The target is the BTB domain of human Kelch repeat and BTB domain-containing protein 6.

Target sequence: CDVTIEVVTPGSGPGTGRLFPCNRNVLAAACPYFKSMFTGGMYESQQASVTMHDVDAESFEVLVDYCYTGRVSLSE

Starting minibinder sequence: NRVEETKRQIKSLLEEAEAHVRAVAGRGVSPSALRALSIMRRSFKNVKKSERLDSLLFYRDLFRVLLGMVLQ

Co-folded model of the target and the binder:
Amino acid sequence: CDVTIEVVTPGSGPGTGRLFPCNRNVLAAACPYFKSMFTGGMYESQQASVTMHDVDAESFEVLVDYCYTGRVSLSE
Amino acid sequence: NRVEETKRQIKSLLEEAEAHVRAVAGRGVSPSALRALSIMRRSFKNVKKSERLDSLLFYRDLFRVLLGMVLQ
């Protein structure tokens, strides 16, 4: 892994973020959002950590799982 | 306004997913399509409240993936 993404769930208190260790190239190849995130400023694209706000961790996990597997997680 | 435009794009994706499910309801809807739609409906509550463009762009890409699941 070359980046850790912290996701702070909306309405959650400080310090409740969930960490997702990921690979930049996997996320960027699969998802325009991540491609833009990791190419949208050369120096910033090299940072080891990124924090996302106003996104729930379950939704983030679904998209990350899709980036890695090409499939949507069906757990309920 | 880019926030409002992005919200409209996300809503359009949800509406497309709902229309598809209605169109195939007589033939049976797959469990994975129903689960994808359920996730879209739950997440749309957060989309409606958000004023952050970065968060909305995330949700737009999520909804595109989930709509792809619904349309399978």

All structures and binding effects here are computed, and would need experiments to confirm them.

## Trial 1: Ser50Lys

If the binder is given Ser50Lys, it is predicted to bind about as strongly. This loop serine hydrogen-bonds to target Asp54, while lysine forms a salt bridge and bonds to that residue's backbone. The charge pairing brings no clear gain, so the starting sequence remains the working design.

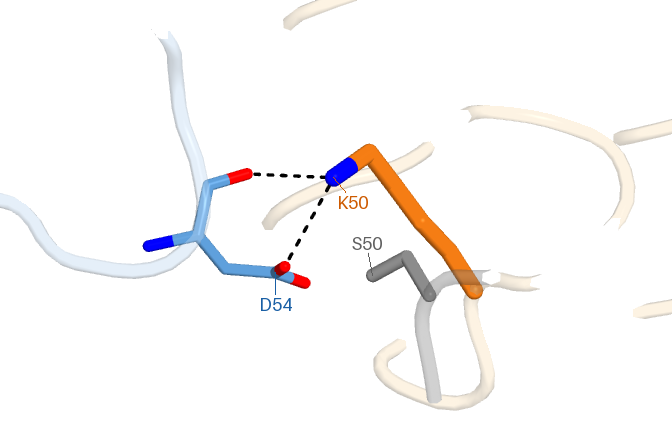
Ser50Lys beside target Asp54, with the old side chain gray, the new one orange and the target blue. Dashes in these pictures mark polar contacts in a single prediction; the text goes by what most predictions agree on, which may be fewer bonds.

## Trial 2: Met69Tyr

With Met69Tyr, predicted binding holds steady. Methionine, on the binder's third helix, touches target Val72. Tyrosine also reaches Tyr66 and Arg71 and hydrogen-bonds to the target backbone, but bonds lost elsewhere may offset this. Methionine stays.

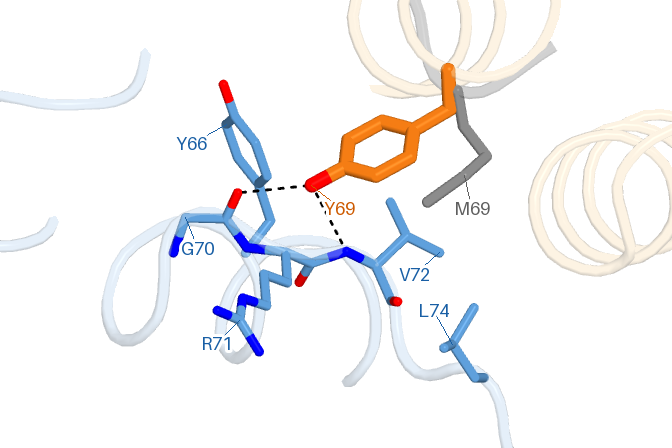
Met69Tyr with target Tyr66, Gly70, Arg71, Val72 and Leu74.

## Trial 3: Ser55Asp

With Ser55Asp, the modelled binder holds the target less firmly. Serine, on the third helix, hydrogen-bonds to the backbone of target His53. Aspartate loses that bond and puts a negative charge beside target Asp54, which probably repels it. The mutation is dropped.

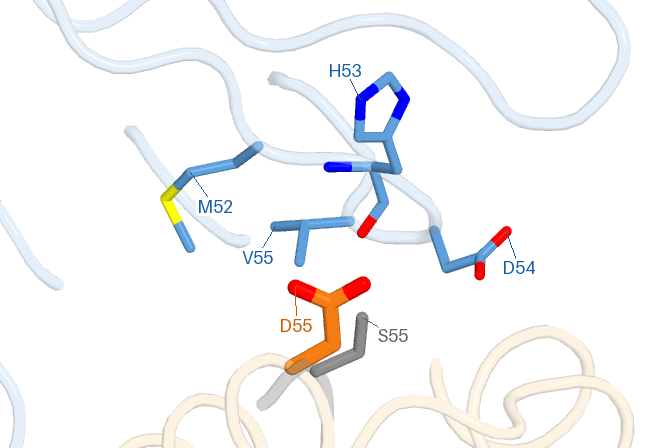
Ser55Asp with target Met52, His53, Asp54 and Val55.

## Trial 4: Asp61Met

The prediction is that Asp61Met leaves binding essentially unchanged. This third-helix aspartate lies against target Cys31, Pro32 and Tyr33. Methionine keeps those neighbors and trades a hydrogen bond to the Tyr33 backbone for contact with target Leu63. The exchange appears even and is not kept.

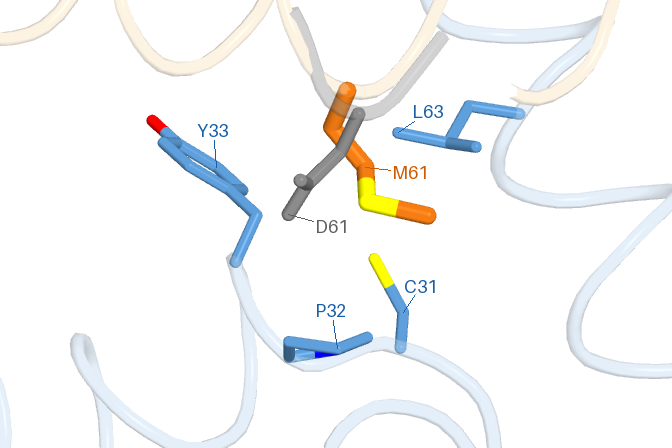
Asp61Met with target Cys31, Pro32, Tyr33 and Leu63.

## Trial 5: Ser50Lys and Ser55Ala

The variant combining Ser50Lys and Ser55Ala is predicted to bind more strongly than the working design. Lysine again pairs with target Asp54, and alanine rests against the same residue, giving up serine's bond to target His53. Since lysine alone changes little, alanine seems to make the difference, either independently or with lysine's help. Both mutations carry forward.

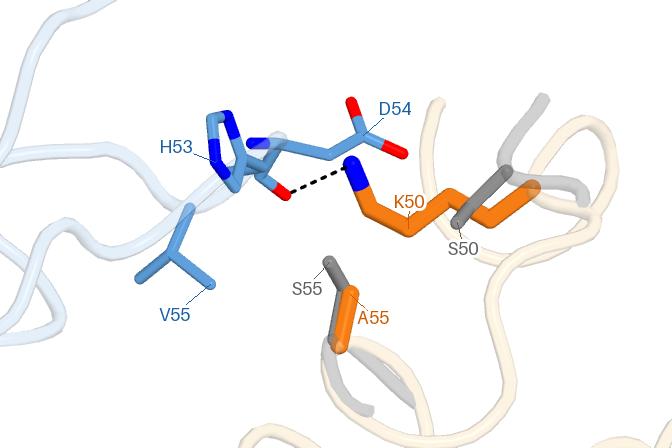
Ser50Lys and Ser55Ala with target His53, Asp54 and Val55.

## Trial 6: Lys50Tyr

If the binder takes on Lys50Tyr, it is expected to bind less strongly. Tyrosine touches target Pro10 and Asp54 but loses lysine's salt bridge and backbone bond. Serine and lysine both offer Asp54 a polar partner, which may matter more than added surface. Lysine stays.

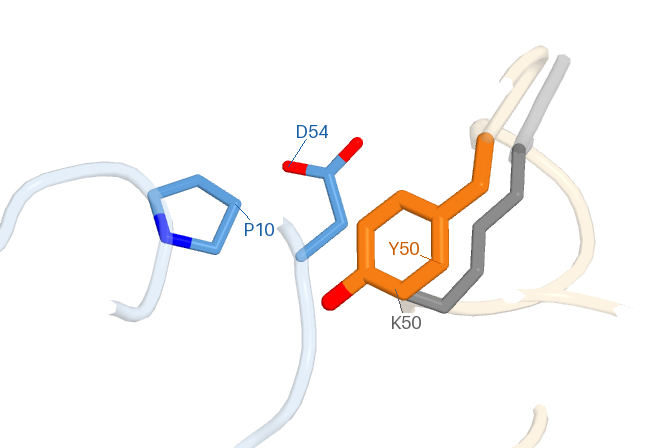
Lys50Tyr with target Pro10 and Asp54.

## Trial 7: Asp61Gln

With Asp61Gln, predicted binding improves. Glutamine stays against target Cys31 and Tyr33 and reaches Leu63, giving up Pro32 and the backbone hydrogen bond. A neutral side chain may suit this largely nonpolar patch, but methionine makes similar contacts in the starting design without a gain, so the contacts leave the benefit partly unexplained. Gln61 joins the working design.

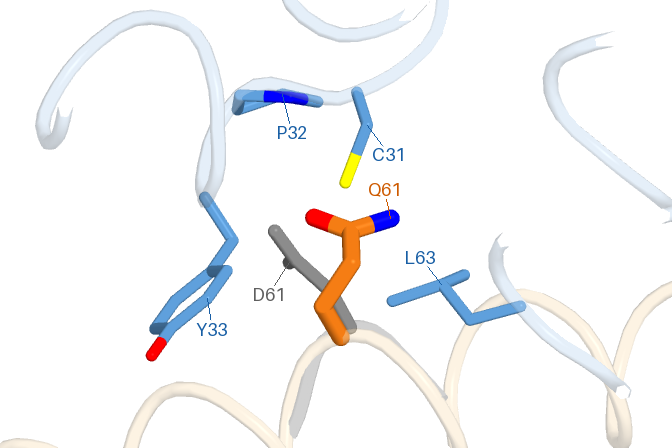
Asp61Gln with target Cys31, Pro32, Tyr33 and Leu63.

## Trial 8: Ile39Phe

With Ile39Phe, the modelled binder holds the target more firmly. Isoleucine, on the second helix, meets only target Leu74. Phenylalanine keeps that contact and extends to Glu58, Ser59 and Val62 on a target helix, probably filling space that isoleucine leaves open. The mutation is kept.

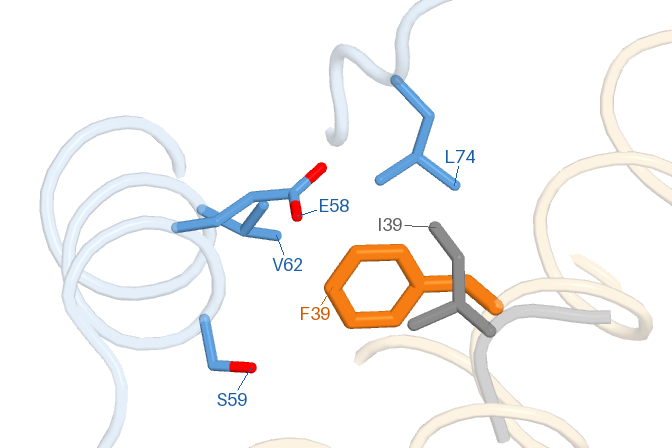
Ile39Phe with target Glu58, Ser59, Val62 and Leu74.

## Trial 9: Ala55His

The prediction is that Ala55His weakens binding sharply. Where alanine touches only target Asp54, histidine adds Val55 and a bond to the His53 backbone. However, binder Phe39, Lys50 and Arg52 each lose contact with a target neighbor or sit less snugly, suggesting that the ring crowds the interface. Alanine stays.

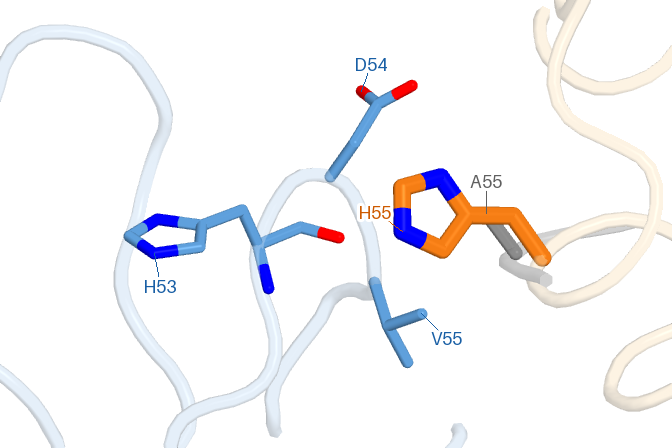
Ala55His with target His53, Asp54 and Val55.

## Trial 10: Ala55Asn and Phe58Ile

The variant with Ala55Asn and Phe58Ile is computed to bind less strongly than the working design. Asparagine adds a bond to the backbone of target His53. Nearby on the third helix, isoleucine keeps target Tyr33 and Met52 and gains Phe34, but loses phenylalanine's reach to Val55, Ser59, Phe60 and Leu63. Either mutation could be responsible, and neither is kept.

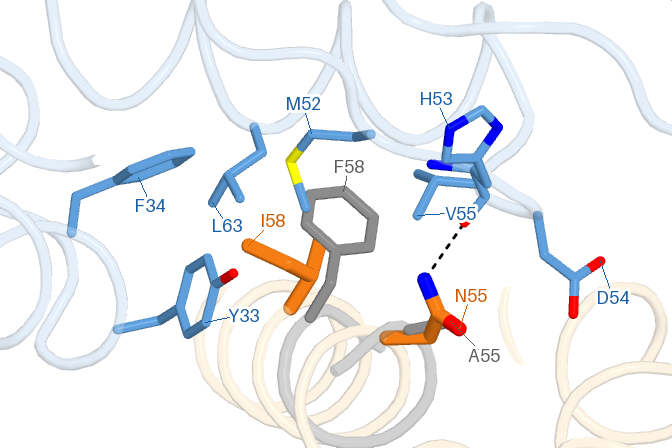
Ala55Asn and Phe58Ile with target Tyr33, Phe34, Met52 through Val55, and Leu63.

## Trial 11: Arg52Leu

If the binder carries Arg52Leu, it is predicted to bind far less strongly. This loop arginine leans against target His53, whereas leucine finds no lasting partner and the binder docks differently. Arginine may help set the binding orientation, though its modest contact hardly explains so large a loss. It is retained.

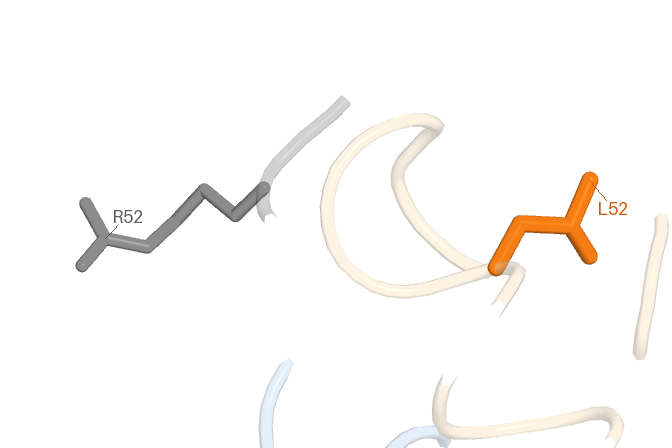
Arg52Leu, with the old binder overlaid on the new pose and no target residue near enough to draw.

## Trial 12: Glu5Arg

With Glu5Arg, computed binding holds steady. Neither side chain at this first-helix position engages the target consistently, which probably explains why reversing the charge matters little. The working design is unchanged.

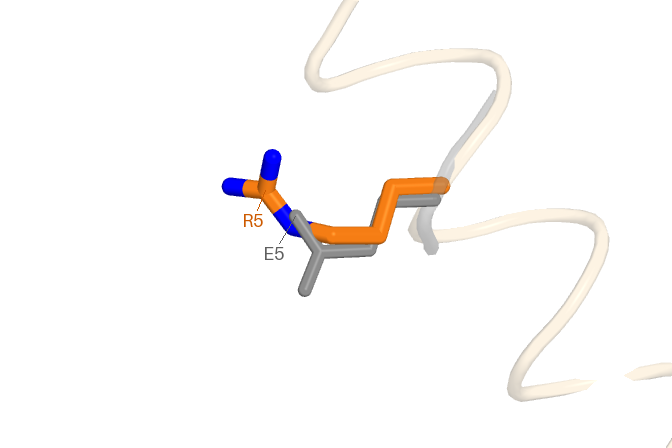
Glu5Arg, with no target residue close enough to show.

## Trial 13: Ala36Phe

With Ala36Phe, the modelled binder holds the target much less firmly. Alanine, on the second helix, only grazes target Leu74. Phenylalanine meets target Glu58 and Val62, while the binder shifts and its Phe39 moves from Glu58 toward target Val55 and Asp56. The rings may be competing for the same surface, and alanine stays.

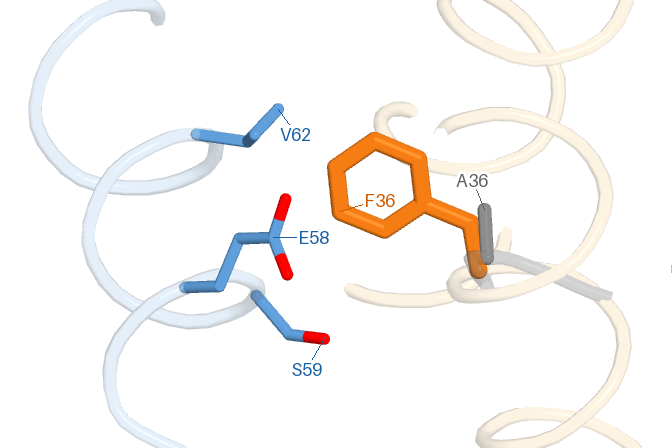
Ala36Phe with target Glu58, Ser59 and Val62, the old binder overlaid on the new pose.

## Trial 14: Tyr59Lys and Met69Glu

The variant with Tyr59Lys and Met69Glu is predicted to bind slightly less strongly than the working design. On the third helix, tyrosine lies against target Val55 and Ser59 and hydrogen-bonds to Asp56. Lysine substitutes a salt bridge to Asp56 and a hydrogen bond to Ser59. Glutamate keeps methionine's contact with target Val72 but brings a charge to that nonpolar residue. Their effects cannot be separated, and both are dropped.

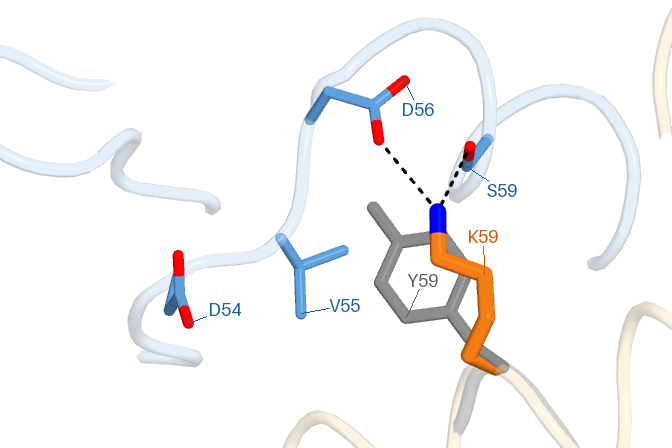
Tyr59Lys with target Asp54, Val55, Asp56 and Ser59.

## What the predictions favor

The best design carries Ile39Phe, Ser50Lys, Ser55Ala and Asp61Gln, and is predicted to bind far more strongly than the start.

Its sequence: NRVEETKRQIKSLLEEAEAHVRAVAGRGVSPSALRALSFMRRSFKNVKKKERLDALLFYRQLFRVLLGMVLQ

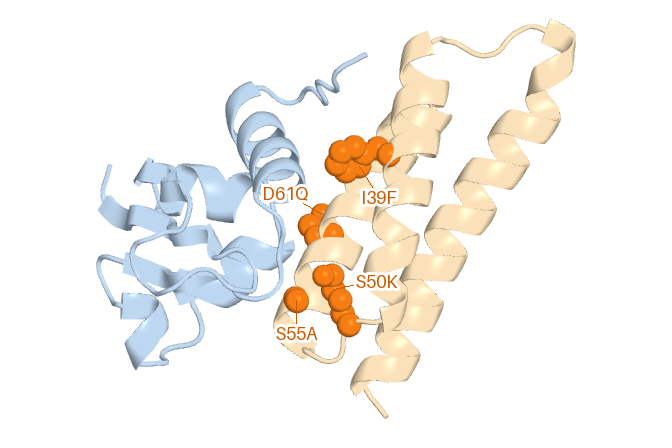
The whole final complex, with the target pale blue, the binder pale orange and side chains that differ from the start as orange spheres.

The predictions favor a largely hydrophobic face on the binder's third helix. Phe58 sits among target Tyr33, Met52, Val55, Phe60 and Leu63, supported by binder Leu57, Leu62, Val65 and Met69, while Tyr59 hydrogen-bonds to target Asp56. They also favor glutamine at binder position 61 and an aromatic ring at 39 spanning target Val62 and Leu74.

Around target His53 and Asp54, the preferred binder combination is lysine at 50, arginine at 52 and a small alanine at 55. The changes to avoid are negative charge or bulk at 55, tyrosine at 50, leucine at 52 and a large ring at 36 alongside Phe39.